Client: The target, the divalent-cation tolerance protein CutA from a Candidatus Woesearchaeota archaeon, ends in a phenylalanine that my 82-residue minibinder surrounds with side chains.

Target: MALSILYITAKDENEAKNLSKILVAEKLIACANIHNISSIYEWNGKLQDDKEAVIIAKTTDKLAEKVMKRVKEIHSYEIPCILSFPAKGNKEYVEWVEKATKNKVFF

Starting binder: GESREEKRKRKAEAAAAEKEFNKYADRFRALKKKAGGDPSDEQEAELKYLYKKANKARIKLVSLADDDDFSAFVKRVYAKNQ

Modelled complex:
């Protein structure tokens, strides 16, 4: 079974941490790395430079879509950035991810 | 770190968030059971409202929790989720 990596932006580091704690507790992801970022984009004719955070979450291919749905439910943004990438990992890490994400439904 | 007064306020806010979560989660489960597989438009709107409020309360609980032990964290945030 292959891993999925989810790239999720959040308004700040506190939101990124809170979302990640929920996802880990519900066993939807095994792990999240969190980074502070600058986001550059155009909006209404103006160049934006926002401080945000990004979550790099590790889960299984089976759970990737469920993670996306859950993030949409609890995210502060109406339309959050949630991207999914297939990944290969070393066997022991993949096995740990599978164990960490088994059989939990909490609500 | 966090002062004794700040800790007391955080714990009071967490207790309030837990009560709020239970209120909306209990209402959600009761309405979902009553509606069955074919909720009316009004029931469906109320289910969405209750679900949103329960999730907002859980996010608040998570933001206020300071447990290092994983089992303790899950129990604190999900204790009434059964």
């Amino acid at each position: 079974m292959a891993l999925s990596i989810l790239y999720i932006t959040a308004k700040d580091e506190n939101e990124a941490k809170n979302l990640s704690k929920i996802l880990v507790a519900e066993k939807l992801i095994a792990c999240a790395n969190i980074h502070n970022i600058s986001s550059i984009y155009e909006w209404n004719g103006k160049l934006q430079d926002d401080k945000e955070a990004v979550i790099i979450a590790k889960t299984t291919d089976k759970l990737a879509e469920k993670v996306m749905k859950r993030v949409k439910e609890i995210h502060s943004y109406e339309i959050p950035c949630i991207l999914s990438f297939p990944a290969k990992g070393n066997k022991e890490y993949v096995e740990w991810v599978e164990k960490a994400t088994k059989n939990k439904v909490f609500f | 770190g966090e002062s004794r007064e700040e800790k007391r306020k955080r714990k009071a806010e967490a207790a309030a968030a837990e009560k709020e979560f239970n209120k909306y989660a209990d209402r959600f489960r009761a309405l979902k059971k009553k509606a069955g597989g074919d909720p009316s438009d009004e029931q469906e709107a109320e289910l969405k409202y209750l679900y949103k409020k329960a999730n907002k309360a859980r996010i608040k609980l998570v933001s206020l929790a300071d447990d290092d032990d994983f089992s303790a964290f899950v129990k604190r945030v999900y204790a009434k989720n059964q």

Consultant: That is target Phe107, which meets binder Phe21, Ala25, Phe28, Tyr51 and Ala54. The site also includes neighboring Phe106 and two helical stretches, one bearing Lys21, Ile22, Ala25 and Glu26, the other Arg70, Glu73 and Ile74. All structures and outcomes here are computed predictions, untested by experiment.

Client: The first candidate changes binder phenylalanine 28 to tyrosine and valine 62 to lysine. Phe28 rests on target Phe107, and Val62 on target Asn18, Lys21 and Ile22. What happens?

Consultant: The pair is predicted to impair binding severely. No reliable binding geometry emerges, so new contacts are unknown. A long, positive side chain may fit poorly beside target Lys21, but that is inference.

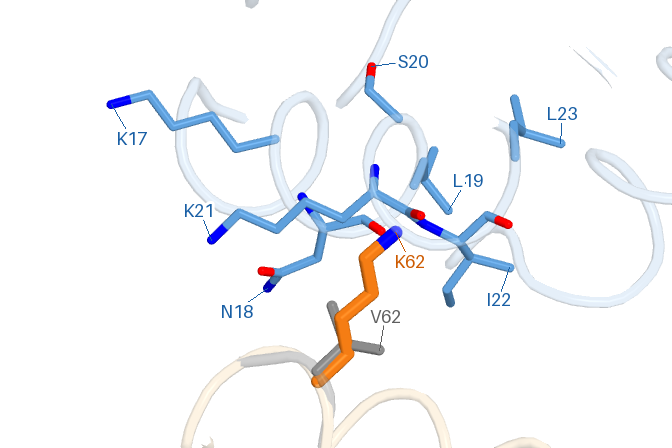
Valine 62 to lysine, overlaid on the earlier pose near target Asn18, Lys21 and Ile22, with the old side chain gray, the new one orange and target residues blue. Throughout, dashed lines are the polar contacts of just the one model drawn; only those that persist from model to model count as bonds in the text.

Client: What about phenylalanine 28 to tyrosine with tyrosine 51 to lysine? Both original rings touch target Phe107, and Tyr51, on binder helix 2, also lies against and hydrogen-bonds to target Glu73.

Consultant: This is expected to reduce affinity. Both replacements still touch Phe107, and Lys51 forms a salt bridge with Glu73. That pairing may not repay the loss of a broad ring, although the two mutations aren't separated here.

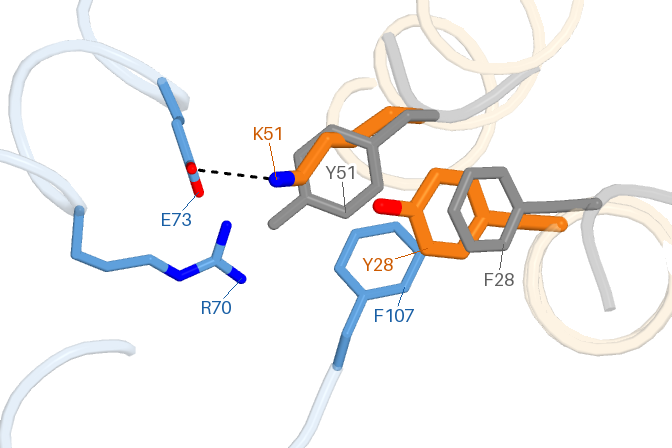
Tyrosine 51 to lysine and phenylalanine 28 to tyrosine, with target Arg70, Glu73 and Phe107.

Client: And tyrosine 51 to leucine alone, at that same spot between target Glu73 and Phe107?

Consultant: It is computed to be strongly unfavorable, and the binder cannot be placed with confidence. Leucine has neither ring nor hydroxyl, so hydrophobicity alone seems insufficient here.

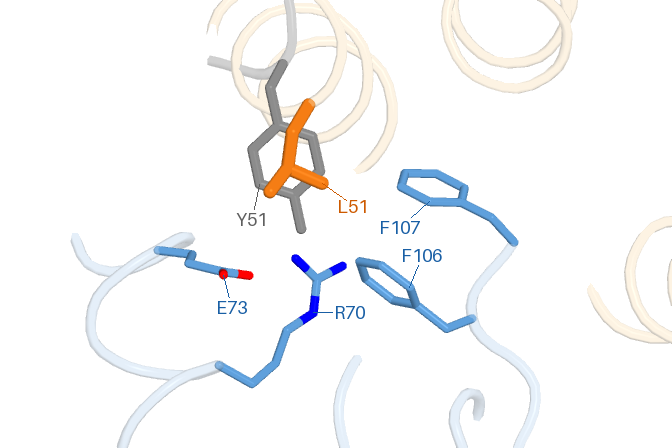
Tyrosine 51 to leucine, with target Arg70, Glu73, Phe106 and Phe107.

Client: How does tyrosine 51 to arginine fare against those neighbors?

Consultant: It is predicted to impair binding. Arg51 makes a salt bridge with target Glu73 but gives up target Phe107. Tyrosine probably suits this position because it supplies aromatic packing and a hydrogen bond together. The starting design remains the current lead.

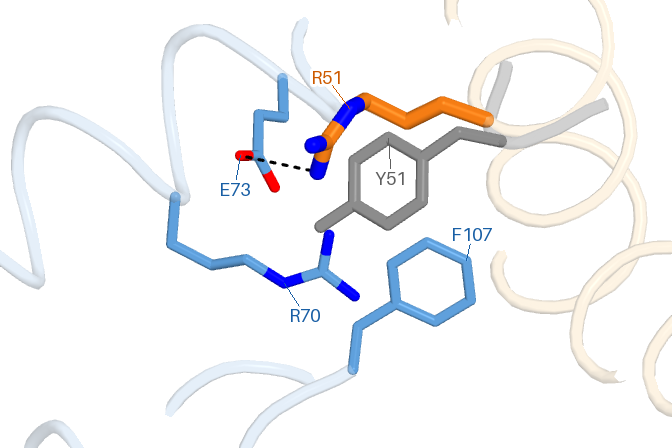
Tyrosine 51 to arginine, with target Arg70, Glu73 and Phe107.

Client: Next come asparagine 55 to threonine and tyrosine 78 to arginine. Asn55 hydrogen-bonds to target Arg70 and touches Ile74. Tyr78, on binder helix 3, lies against target Ala25, Glu26 and Phe106, hydrogen-bonding to Glu26.

Consultant: Together they are expected to enhance affinity greatly, and both enter the current lead. Thr55 keeps the Arg70 bond. Arg78 hydrogen-bonds to the backbone of target Ala25 and touches target Val105 and Lys27, despite the lysine's like charge. Elsewhere, binder Arg58 and Asp67 gain salt bridges to target Glu26 and Lys21, respectively. The interface may be settling into a better fit, but neither mutation can take sole credit.

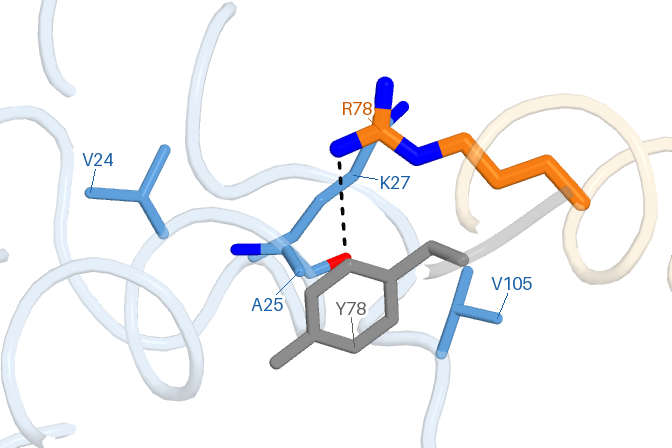
Tyrosine 78 to arginine, with the old binder overlaid on the new pose near target Val24, Ala25, Lys27 and Val105.

Client: What does phenylalanine 28 to tyrosine do by itself, where helix 1 meets target Phe107?

Consultant: Predicted binding is essentially unchanged, and the mutation isn't kept. Tyr28 still lies on Phe107, so the hydroxyl appears tolerated. This suggests that its partner mutations caused the earlier losses.

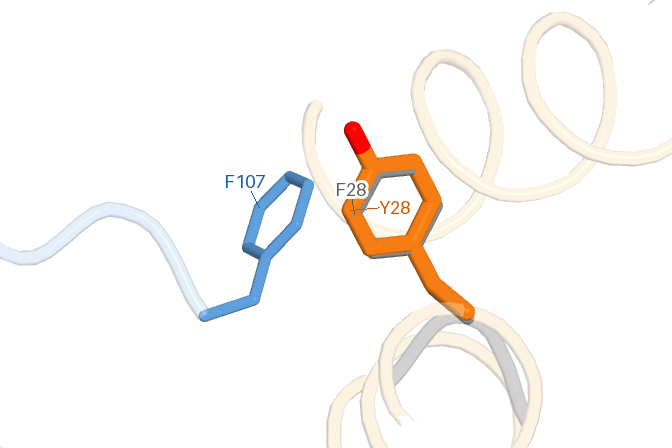
Phenylalanine 28 to tyrosine, with target Phe107.

Client: Consider arginine 58 to lysine with valine 62 to phenylalanine. Arg58 touches target Ile22, pairs with Glu26, hydrogen-bonds to the Phe106 backbone and sits near Arg70. Val62 nestles against target Asn18, Lys21 and Ile22.

Consultant: The combination is computed to be highly unfavorable. Lys58 retains the salt bridge and the positive neighbor but loses the backbone bond, while Phe62 trades target Asn18 for Ala25. The ring may be too bulky for valine's place, though either mutation could be responsible.

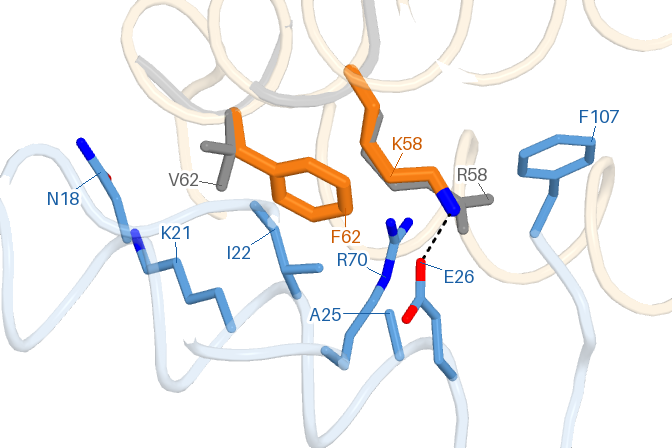
Arginine 58 to lysine and valine 62 to phenylalanine, with target Asn18, Lys21, Ile22, Ala25, Glu26 and Arg70.

Client: And tyrosine 51 to alanine with arginine 58 to histidine? Arg58 starts with those same contacts, and Tyr51 now hydrogen-bonds to target Arg70 and Glu73 and touches both terminal phenylalanines.

Consultant: That candidate is expected to reduce affinity. Ala51 keeps only target Phe107. His58 touches target Ile22 and hydrogen-bonds to Glu26 without a salt bridge. Losing tyrosine's contacts is a plausible cause, consistent with its other replacements.

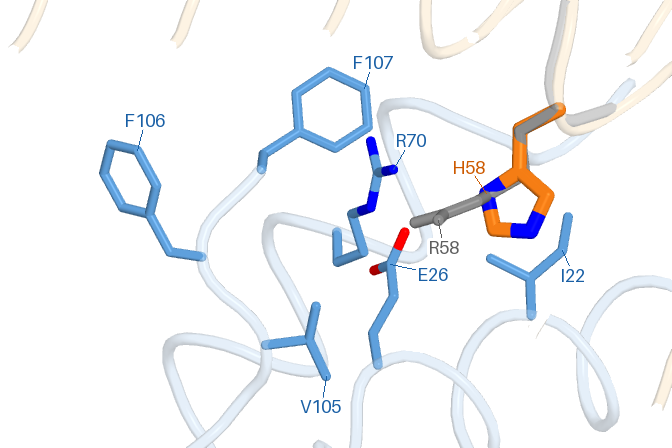
Arginine 58 to histidine, with target Ile22, Glu26, Arg70 and Phe106.

Client: What about arginine 58 to leucine, replacing the salt-bridge partner of target Glu26?

Consultant: It is predicted to improve binding and joins the current lead. Leu58 keeps only the contact with target Ile22, while binder Phe21, Phe73 and Val77 gain contact with target Phe106. Better nonpolar packing and relief of repulsion from target Arg70 probably outweigh the lost polar bonds.

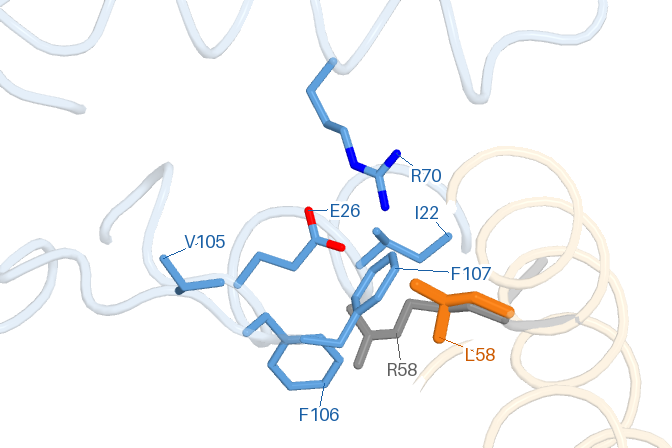
Arginine 58 to leucine, with target Ile22, Glu26, Arg70 and Phe106.

Client: Binder Val77 now touches target Phe106. What follows from valine 77 to alanine?

Consultant: The change is computed to be about neutral, so valine stays. Ala77 still reaches Phe106, and binder Arg78 now touches that ring too, perhaps compensating for the smaller side chain.

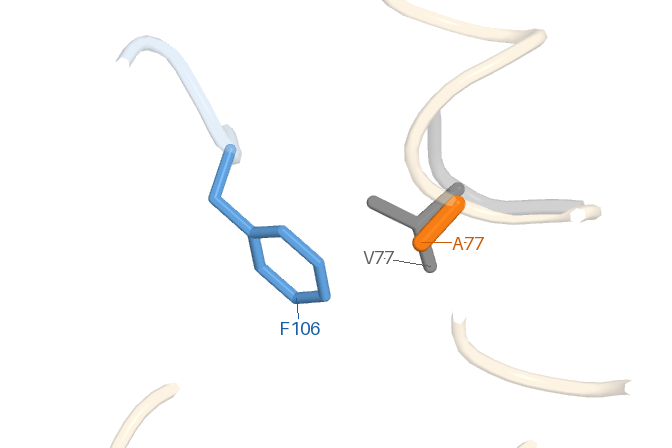
Valine 77 to alanine, with target Phe106.

Client: Suppose phenylalanine 28 to tyrosine comes with glutamate 46 to isoleucine. Phe28 contacts target Phe107, while Glu46, on helix 2, has no persistent target contact.

Consultant: Expected affinity stays about level, and neither is carried forward. Tyr28 preserves the ring contact and Ile46 remains off the interface, which likely explains the indifference.

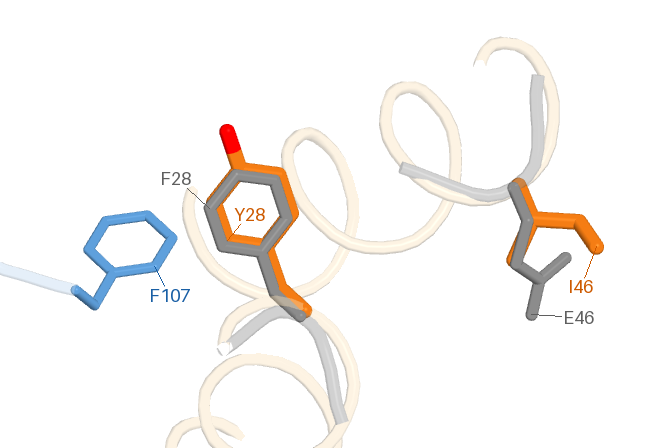
Phenylalanine 28 to tyrosine and glutamate 46 to isoleucine, with target Phe107.

Client: How about valine 74 to phenylalanine and arginine 78 to phenylalanine? Val74 rests on target Ala25, while Arg78 bonds to that residue's backbone and touches target Lys27.

Consultant: They are predicted to impair binding sharply. Both rings lie against target Ala25 and Glu26, the backbone bond disappears, and binder Phe70 and Phe73 lose target Ala25 and Phe106, respectively. Crowding, the missing hydrogen bond, or both could account for it.

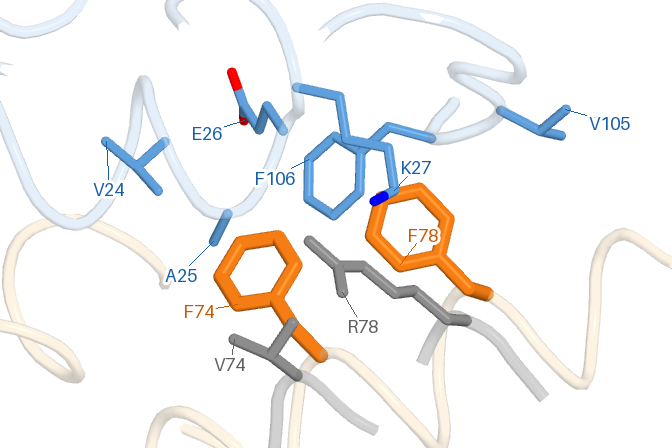
Arginine 78 to phenylalanine and valine 74 to phenylalanine, with target Ala25, Glu26, Lys27 and Phe106.

Client: Another candidate has threonine 55 to lysine and asparagine 81 to leucine. Thr55 hydrogen-bonds to target Arg70, and Asn81 to the backbone of target Val105 and Phe106.

Consultant: This is expected to reduce affinity substantially. Lys55 shifts to target Glu73 and Ile74, bonding to the Glu73 backbone. Leu81 touches Phe106, but its side chain cannot hydrogen-bond. The target's tail probably loses an anchor, and lysine may also be unwelcome near Arg70.

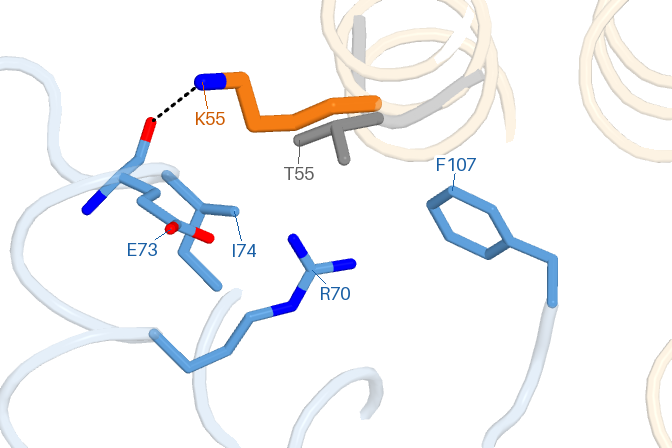
Threonine 55 to lysine, with target Arg70, Glu73, Ile74 and Phe107.

Client: And phenylalanine 21 to leucine with serine 63 to aspartate? Phe21 spans target Phe106 and Phe107, while Ser63 only grazes target Asn18.

Consultant: The pair is computed to be very unfavorable. Leu21 holds only Phe106, and binder Ala25 and Arg29 also lose Phe107. Asp63 merely brushes target Asn14 and Asn18. A loosened pocket around Phe107 seems the likelier cause, though the added charge could contribute.

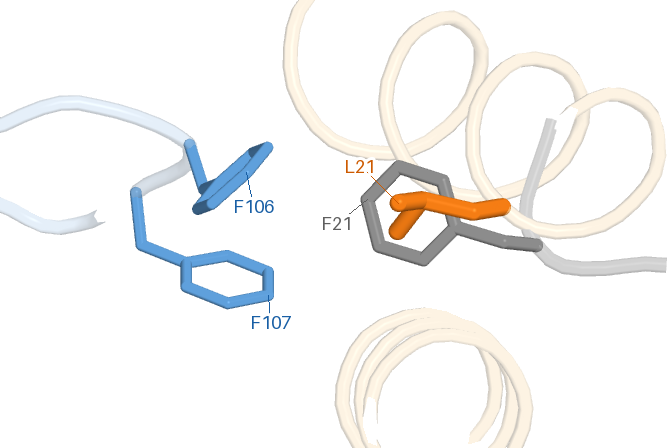
Phenylalanine 21 to leucine, with target Phe106 and Phe107.

Client: What of leucine 58 to glutamine with valine 77 to aspartate? The originals touch target Ile22 and Phe106, respectively.

Consultant: These are predicted to impair binding greatly. Gln58 keeps Ile22 and adds hydrogen bonds to target Glu26 and Arg70. However, Asp77 makes no lasting contact, binder Phe73 loses Phe106, and binder Asn81 loses its backbone bonds. A charge beside the Phe106 ring plausibly dislodges the tail, although glutamine's share is unknown.

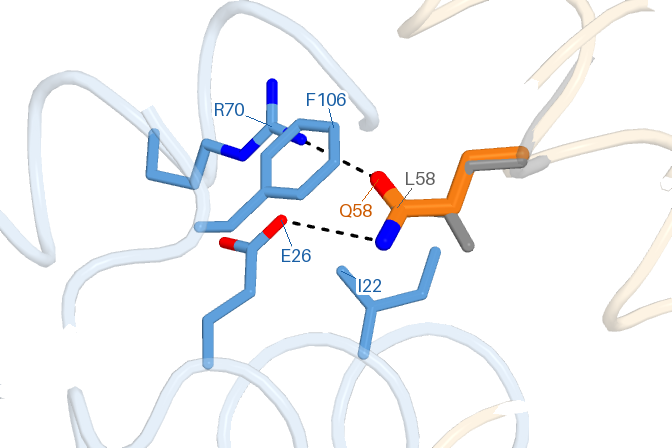
Leucine 58 to glutamine, with target Ile22, Glu26, Arg70 and Phe106.

Client: And leucine 58 to phenylalanine alone, over target Ile22?

Consultant: Little change in affinity is expected, so leucine stays. Phe58 retains Ile22 and reaches target Glu26 and Phe106, while binder Arg29 loses target Phe107. There seems to be room for a larger nonpolar group, without a net benefit.

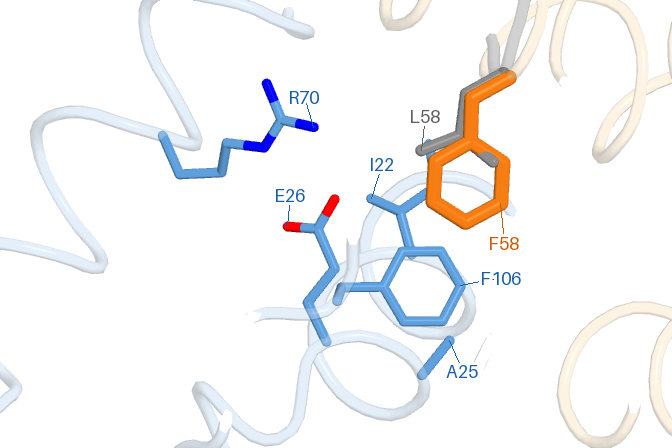
Leucine 58 to phenylalanine, with target Ile22, Ala25, Glu26, Arg70 and Phe106.

Client: What about threonine 55 to valine with phenylalanine 70 to tyrosine? Thr55 bonds to target Arg70, and Phe70 covers target Lys21 and Ala25.

Consultant: That is computed to be strongly unfavorable. Val55 only skims the target, while Tyr70 keeps its packing and adds a bond to the Lys21 backbone. Valine resembles threonine in shape but lacks the hydroxyl, so the lost Arg70 bond is a reasonable suspect, without clearing Tyr70.

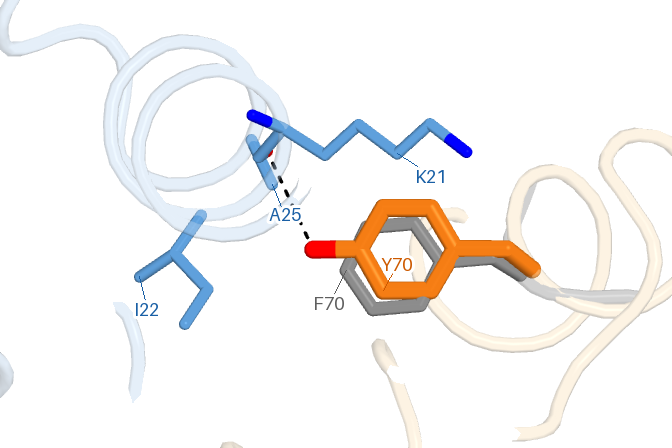
Phenylalanine 70 to tyrosine, with target Lys21, Ile22 and Ala25.

Client: What happens with arginine 78 to tyrosine, restoring the starting residue? Arg78 bonds to the backbone of target Ala25 and lies against target Lys27.

Consultant: Binding is predicted to stay much the same, and arginine remains. Tyr78 keeps both contacts and adds target Lys104 and Phe106. Arginine therefore looks dispensable in this setting, hinting that Thr55 matters in the earlier paired gain.

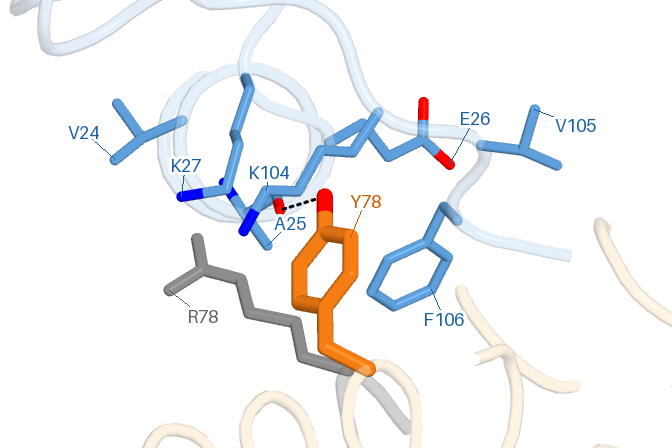
Arginine 78 to tyrosine, with target Ala25, Lys27, Lys104 and Phe106.

Client: Which design comes out best overall?

Consultant: The one carrying asparagine 55 to threonine, arginine 58 to leucine and tyrosine 78 to arginine. Together these are predicted to improve binding greatly over the start, with a confidently modelled interface.

Final binder: GESREEKRKRKAEAAAAEKEFNKYADRFRALKKKAGGDPSDEQEAELKYLYKKATKALIKLVSLADDDDFSAFVKRVRAKNQ

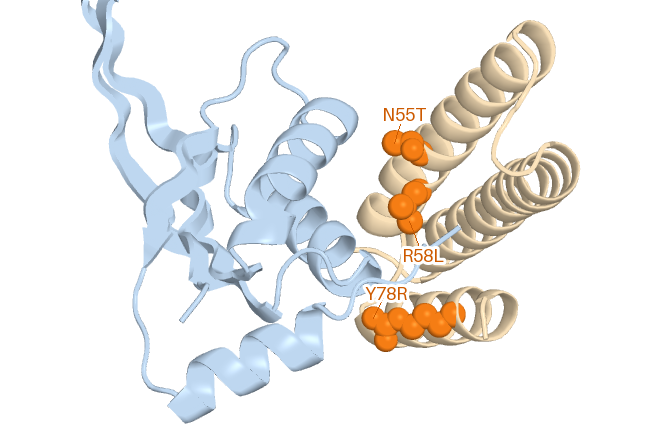
The whole final complex, with the target pale blue, the binder pale orange and side chains that differ from the start as orange spheres.

Client: So what does this target want from a binder?

Consultant: The predictions favor a largely nonpolar cradle for target Phe106 and Phe107, built around binder Phe21, Phe73, phenylalanine or tyrosine at 28, and valine or alanine at 77. Binder Tyr51 adds both a ring against Phe107 and hydrogen bonds to target Arg70 and Glu73. Over target Ile22, they favor leucine or phenylalanine at binder position 58 and a compact valine at 62.

They also favor well-placed hydrogen bonds, from binder Thr55 to target Arg70, from binder Asn81 to the tail's backbone, and from arginine or tyrosine at 78 to the backbone of target Ala25.

They argue against replacing Tyr51. Less certainly, since the evidence comes from paired mutations, they discourage charge at binder positions 62 or 77, bulky rings at 62 or 74, losing the ring at 21, and purely nonpolar side chains at 55, 78 or 81. At both 51 and 58, they prefer a side chain that packs well to one that offers a salt bridge.